# Fitting a minibinder to an aromatic patch with charged edges

The chemical problem at this site, on a helix-turn-helix domain-containing protein from Treponema, was to cover greasy side chains that had charged ones right beside them. Burying nonpolar surface is generally favorable, but burying a charge without a partner is costly.

Target sequence: MNFWKKVDSELAYLGKTRKELANAMGFDAAIISFGIKRNSIPAADTALKVSRFLGVSLDYLLDMCEEENQNSKNPLNSKISEIENKLRRFSDSDLNAVLTMVKALNEKYS

Starting binder, 64 residues: SMMRRAIRMVRFVAEQFFENDEEAEEGFEDMIEVLIEEGLLDEDDEETKEELREAFWEAWRLKQ

Predicted complex (target, then binder):
């Protein structure tokens, strides 16, 4: 799927507009229409800022996520990916709790 | 203004979307079409098109 079409899909999911994204990024909303027409990707720094605004990984927006293939080939990467996806929706307080638990477990490996 | 807005758009596009002159040339023409389709540029406004062309290629040259 086109980078900017994925951006549109995520905006719809969040209930946000192209204008809200464009204002946050500092470019004109018509840039999104241009990107769709050319099926093109902006510079990497812009693409990263867009992914952060949407709360998704840059890999996802670039259609470079290999989690399905990695899941079939490496079960550990599948678990890590699932954990990452779930954590993205956590509140700050819940993330702090998870971080504390991870730090405690990680001491087994030092 | 709309003119200042359009100039910022073409400069941003020139800086962000192309790797070579051929892509940039095609991209500028597509940008003009998009602006017309979005109602941001009058198809018959050749003065504005020329100002946008100058701003676009200035930004592209600086990027190189």
């Amino acid at each position: 799927m086109n980078f900017w079409k994925k951006v549109d899909s995520e905006l719809a999911y969040l209930g946000k507009t192209r204008k809200e994204l464009a204002n946050a990024m500092g470019f004109d909303a018509a840039i999104i229409s241009f990107g769709i027409k050319r099926n093109s990707i902006p510079a990497a720094d812009t693409a990263l800022k867009v992914s952060r605004f949407l709360g998704v990984s840059l890999d996802y927006l670039l259609d470079m996520c290999e989690e399905e293939n990695q899941n079939s080939k490496n079960p550990l990467n599948s678990k890590i990916s699932e954990i990452e996806n779930k954590l993205r929706r956590f509140s700050d307080s819940d993330l702090n709790a998870v971080l504390t638990m991870v730090k405690a477990l990680n001491e087994k490996y030092s | 203004s709309m003119m200042r807005r359009a100039i910022r758009m073409v400069r941003f596009v020139a800086e962000q979307f192309f790797e070579n002159d051929e892509e940039a040339e095609e991209g500028f023409e597509d940008m003009i079409e998009v602006l017309i389709e979005e109602g941001l540029l009058d198809e018959d406004d050749e003065e504005t098109k020329e100002e946008l062309r100058e701003a676009f290629w200035e930004a592209w040259r600086l990027k190189q």

The target offered nonpolar F27, A30, I31 and F34, flanked by acidic D28, polar S33, and basic K37 and R38. The starting binder faced them with helix 1, helix 2 and the connecting loop. Nothing here was made or tested, so every structure and binding effect is a prediction.

A script chose the mutations and applied them to the reference, meaning the best design up to that point. Residues belong to the binder unless I label them as the target's.

## The loop and the binder's C-terminal end

The first trial combined F18W and E26R, and I'd call the pair a predicted winner for binding. In the loop, F18 had rested against target F34, and the larger tryptophan reached target R38 as well. On helix 2, E26 had formed a salt bridge with target R38, which the arginine only grazed.

Elsewhere, F12 and D30 picked up target F34, while F12 left target F27 and Q16 lost its hydrogen bonds to the backbone of target A43. An indole lying against an arginine could plausibly repay those losses, though neither mutation was isolated. This became the reference.

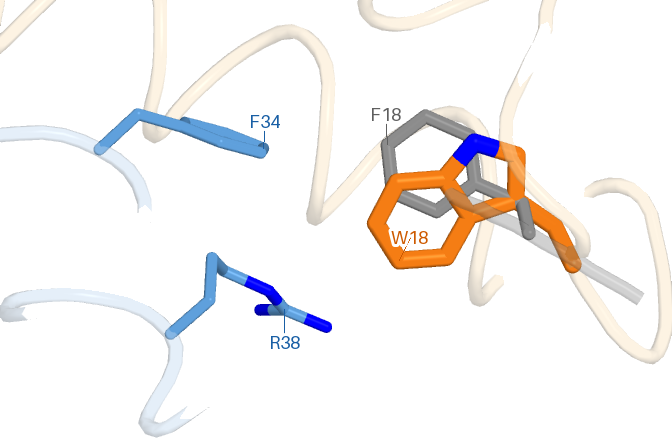
F18W beside target F34 and R38, with the old binder laid onto the new pose; old side chains are gray, new ones orange and target residues blue. Each close-up shows one of several predicted models, with close polar atoms joined by dashes; the text follows the consensus of the predictions, so the two can differ.

Here's what L62A did in the next trial: it left predicted affinity about the same. Neither residue at this helix 3 position made steady contact with the target, so the interface presumably had little to lose. The reference kept L62.

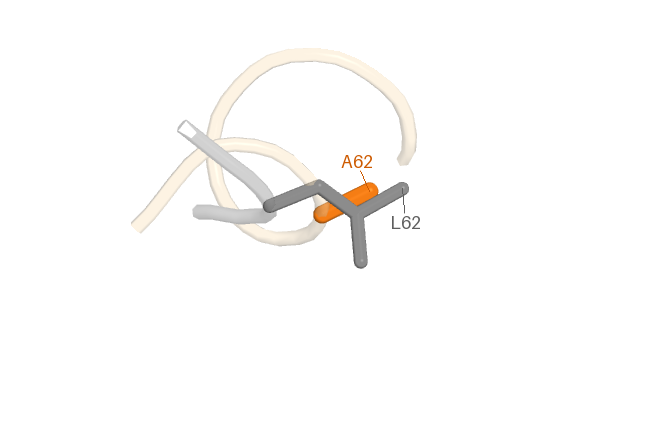
L62A, with no target residue near enough to draw.

## Helix 1 and the target's F27 to I31 stretch

With M9L and W18Y, the binder appeared in the model to bind far less tightly. M9 had lain against target D28 and A30, and W18 against target F34 and R38, but the variant could not be placed with confidence. Leucine's branching or tyrosine's smaller ring may have fitted poorly. I couldn't separate the two, and neither was kept.

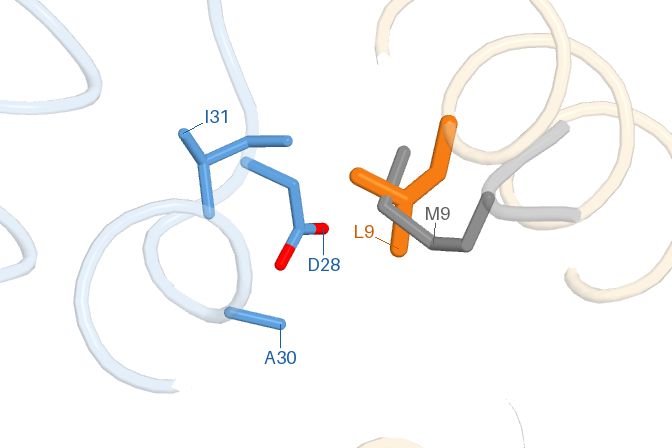
M9L with target D28, A30 and I31.

Given M9I and F12Y, the binder was expected to bind more strongly. I9 held on to target D28 but gave up the methionine's contact with target A30. F12 had touched target I31 and F34, whereas Y12 touched target F27 and I31. Tyrosine keeps an aromatic face and adds a hydroxyl that tolerates water, which may suit the edge of a nonpolar patch. The credit belonged to the pair, and both were carried forward.

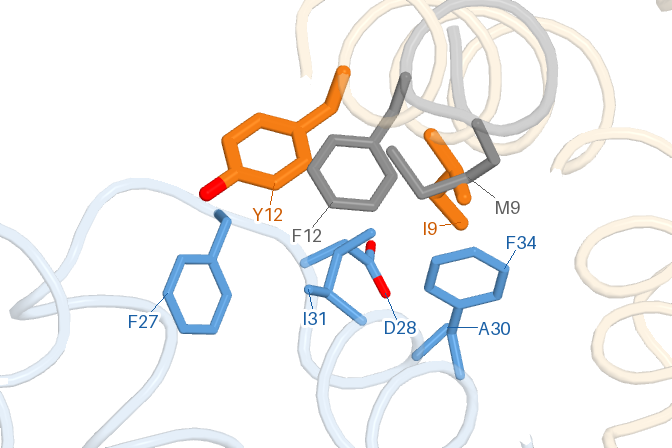
M9I and F12Y with target F27, D28, A30, I31 and F34.

## Around the target's F34 and K37

Swapping in E33A and V34I left a much weaker predicted binder. On helix 2, E33 had packed against target K37 and formed a salt bridge with it, while V34 sat against target S33, F34 and K37. No reliable pose emerged afterward. Alanine cannot pair with a lysine, and isoleucine's extra carbon may have crowded a snug spot. The reference stood.

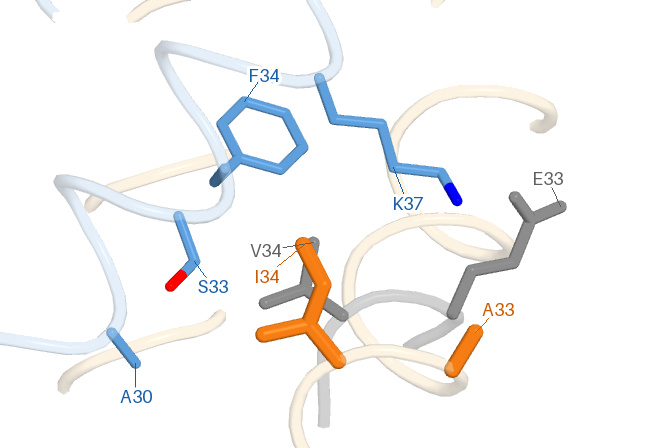
V34I and E33A with target A30, S33, F34 and K37.

The trial of W18F and D30E gave a binder computed to bind far more weakly than the reference. F18 still touched target F34 and R38. E30 kept the salt bridge to target R38 but lost the aspartate's packing against target F34 and K37. V34 also lost target S33, although F17 gained target I31, F34 and S40.

My guess is that the shorter acid let helix 2 sit closer, though the smaller ring at 18 could also have mattered. Both mutations were dropped.

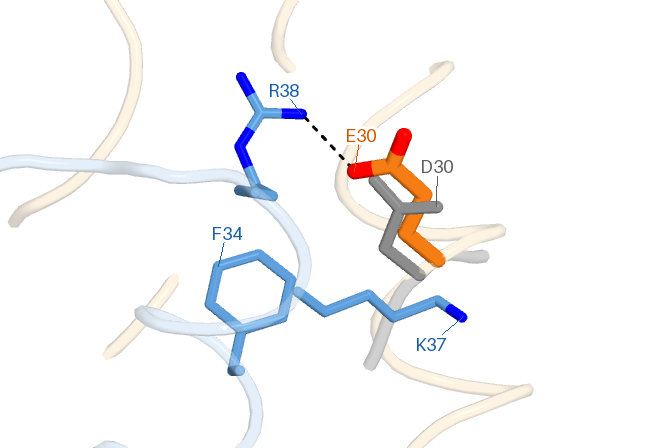
D30E with target F34, K37 and R38.

I'd call V13A with M31F a heavy loser for predicted binding. V13 on helix 1 and M31 on helix 2 had both pressed on target F34, and the variant had no trustworthy placement. Shrinking one may have opened a gap, while a rigid ring at the other may have clashed. The reference kept both original residues.

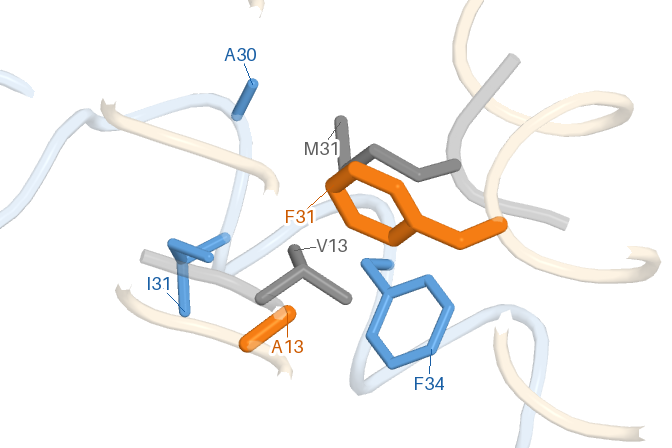
M31F and V13A with target A30, I31 and F34.

Here's what I9M and V34E did together: they sharply lowered predicted affinity. I9 had touched target D28, and V34 had touched target S33, F34 and K37, but the model settled on no convincing arrangement for the variant. Although glutamate near a lysine sounds attractive, it may have put a charge against the target's aromatic ring. The methionine could have contributed too, and neither was retained.

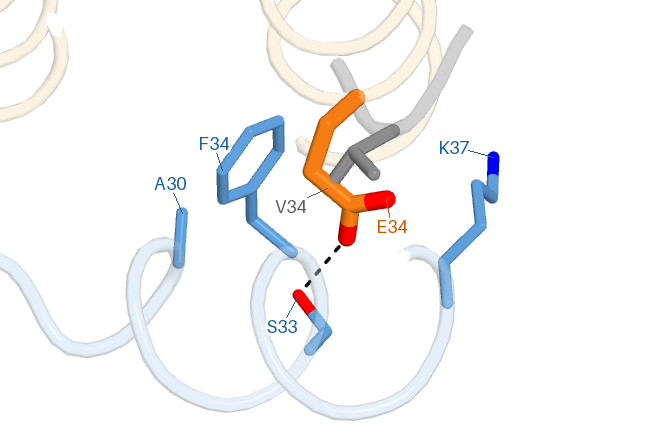
V34E with target A30, S33, F34 and K37.

## Helix 2 and the polar rim

With E23K alone, the modelled binder appeared to hold the target far less tightly. Both glutamate and lysine at this helix 2 position merely brushed target R38, yet the pose shifted and W18 lost its packing on that arginine. Reversing a charge near a basic patch could act without close contact. This can't have been a blanket rule, since E26R had been part of an improvement. E23 stayed.

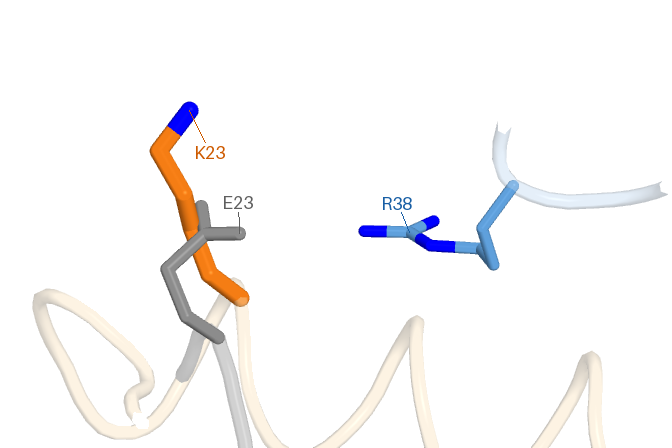
E23K with target R38.

Once edited by E33R, the binder was predicted to bind much less strongly. The glutamate's packing and salt bridge with target K37 disappeared, and the arginine found no steady partner. This single mutation suggested that the position needed an acid facing the lysine, which also fitted the earlier result involving alanine. The reference was unchanged.

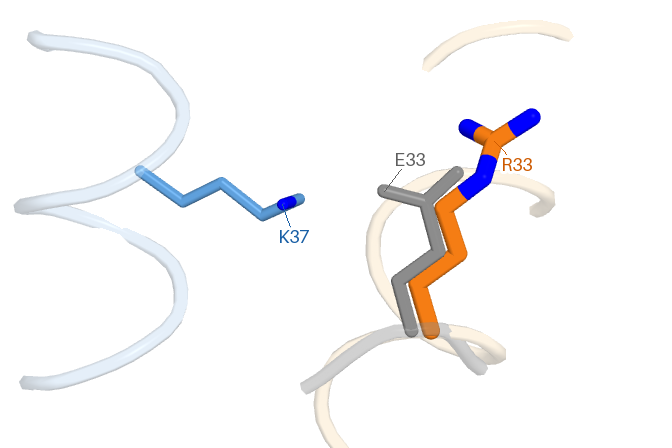
E33R with target K37.

Swapping in Y12T and E38T produced what was expected to be a far weaker binder. Y12 had covered target F27 and I31, and E38 on helix 2 had hydrogen bonded to target S33. The variant's position on the target was uncertain. Threonine may have been too short for either job, and it is a poor helix former besides. Neither mutation went forward.

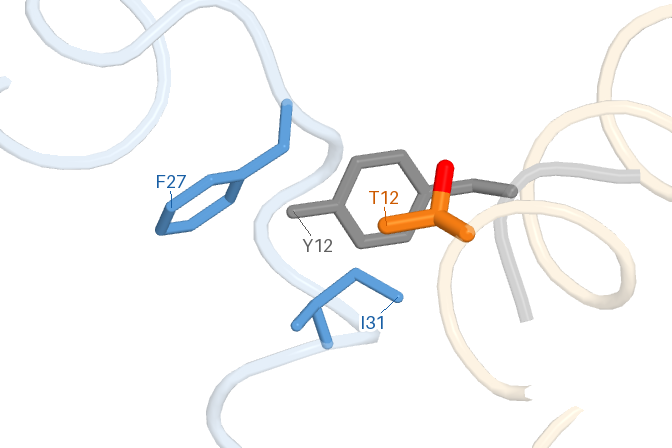
Y12T with target F27 and I31.

Evaluated by itself, E38W was computed to bind far more weakly than the reference, again without a dependable pose. It replaced the carboxylate that had accepted a hydrogen bond from target S33 with a bulky ring unable to do the same. Lost bonding, crowding or both could explain the drop, and E38 was kept.

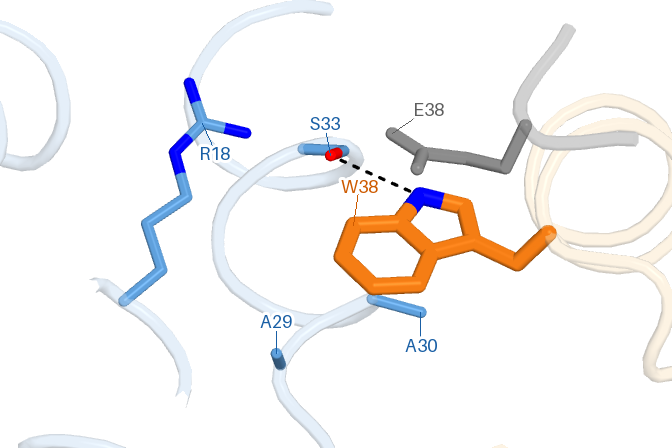
E38W with target R18, A29, A30 and S33.

I'd call W18Y plus V34L a loser by a wide predicted margin. With no credible pose, I couldn't tell what became of W18's contacts with target F34 and R38, or V34's with target S33, F34 and K37. Both designs containing Y18 had now fared badly, as had all three replacements of V34. That hinted at tight shape requirements, but each had come with a second mutation. The reference remained in place.

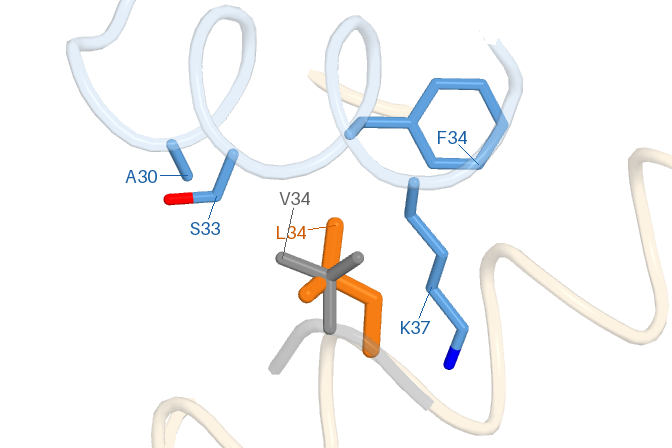
V34L with target A30, S33, F34 and K37.

## In and behind the binding face

Here's what A6L did: it raised predicted affinity. Neither alanine nor leucine at this helix 1 position touched the target steadily, but M31 gained a contact with target A30. The leucine may have adjusted packing between the binder's own helices, an indirect effect that I could only infer. L6 joined the reference.

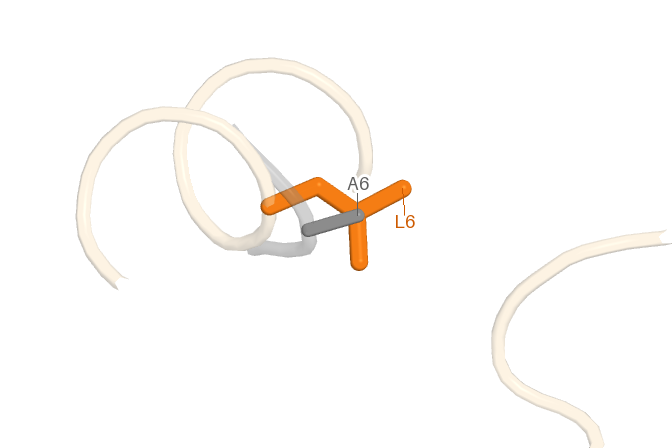
A6L, with no target residue close enough to show.

With I9M and Q16L, the binder looked far less tightly bound in the prediction. M9 touched target D28 just as I9 had. In the loop, Q16 had no steady contact by then, whereas L16 reached target F34, and E23 gained a salt bridge to target R38.

However, Y12 lost target F27, M31 lost target A30, and E37 lost its salt bridge to target K37. The new contacts seem to have come at the expense of more useful ones, so the pair was discarded.

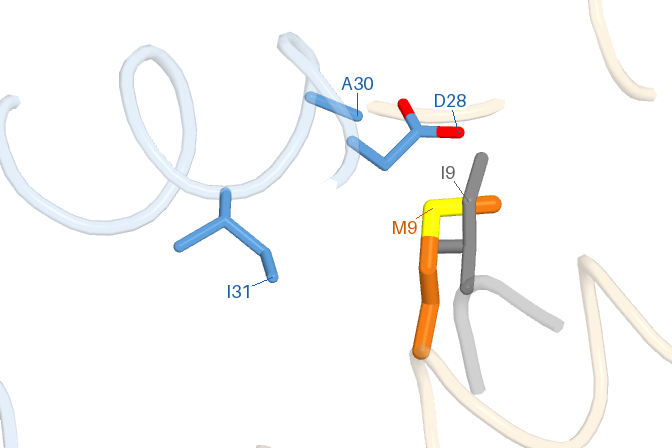
I9M with target D28, A30 and I31.

Carrying R26K and W60Y, the binder was expected to bind more strongly. Lysine at 26 only skimmed target R38, as arginine had, and neither aromatic at 60 on helix 3 made steady target contact. The contacts didn't explain this gain. Both mutations entered the reference.

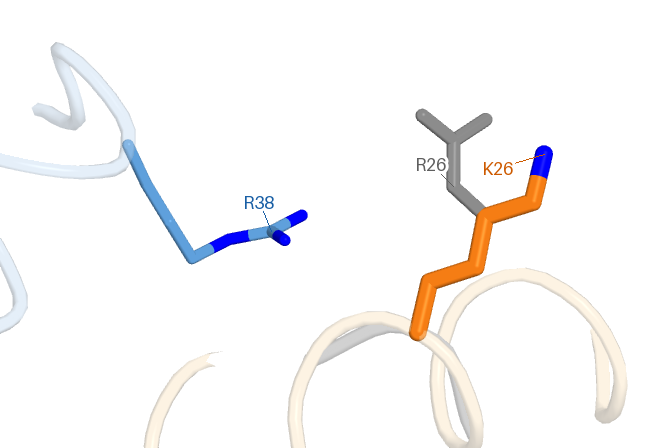
R26K with target R38.

Swapping in G27R and E38L left a far weaker binder by prediction, with no well-supported pose. G27 on helix 2 had lain just within reach of target F34 and R38, so an arginine there could have brought both crowding and charge repulsion. Leucine also could not replace E38's hydrogen bond to target S33. Neither was adopted.

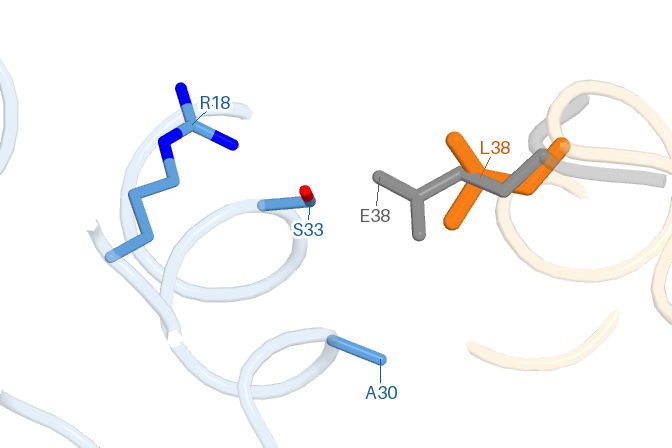
E38L with target R18, A30 and S33, the variant laid onto the earlier design's pose.

## What this target wants from a binder

The best design was the one from the R26K and W60Y trial. It differed from the start by A6L, M9I, F12Y, F18W, E26K and W60Y, and was predicted to bind far better, with a confidently modelled interface.

Final sequence: SMMRRLIRIVRYVAEQFWENDEEAEKGFEDMIEVLIEEGLLDEDDEETKEELREAFWEAYRLKQ

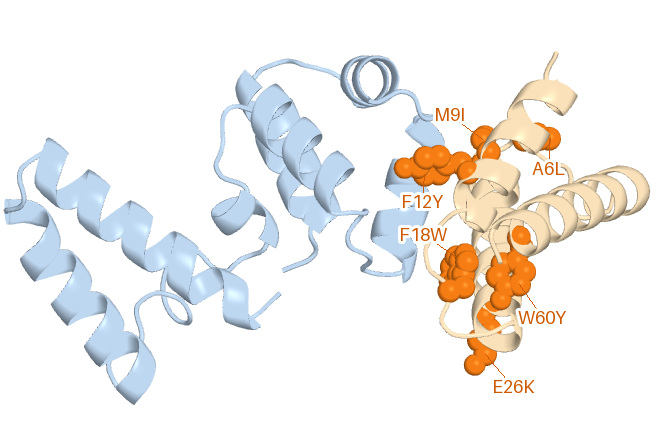
The final complex, with the target pale blue, the binder pale orange and side chains that differ from the start as orange spheres.

The predictions favored nonpolar cover for the center of the site. V13 and M31 met target F34, with M31 also reaching target A30, and W18 spanned target F34 and R38. Y12 covered target F27 and I31, while compact V34 fitted against target S33 and K37. Most evidence for these choices came from paired mutations, so the individual preferences were tentative.

Around that center, they favored complementary polar groups: short, acidic D30 for target R38, E33 and E37 for target K37, and E38 for target S33. R5 paired with target D28, with I9 packed alongside, although R5 and E37 were never varied. Away from the contacts, leucine was preferred to alanine at 6.

The clearest things to avoid, each predicted from a single mutation, were lysine at 23, arginine at 33 and tryptophan at 38. Less certainly, the predictions argued against shrinking 12, 13 or 18, enlarging 27, 30, 31 or 34, and adding a hydrophobic contact at 16 at the cost of the existing fit.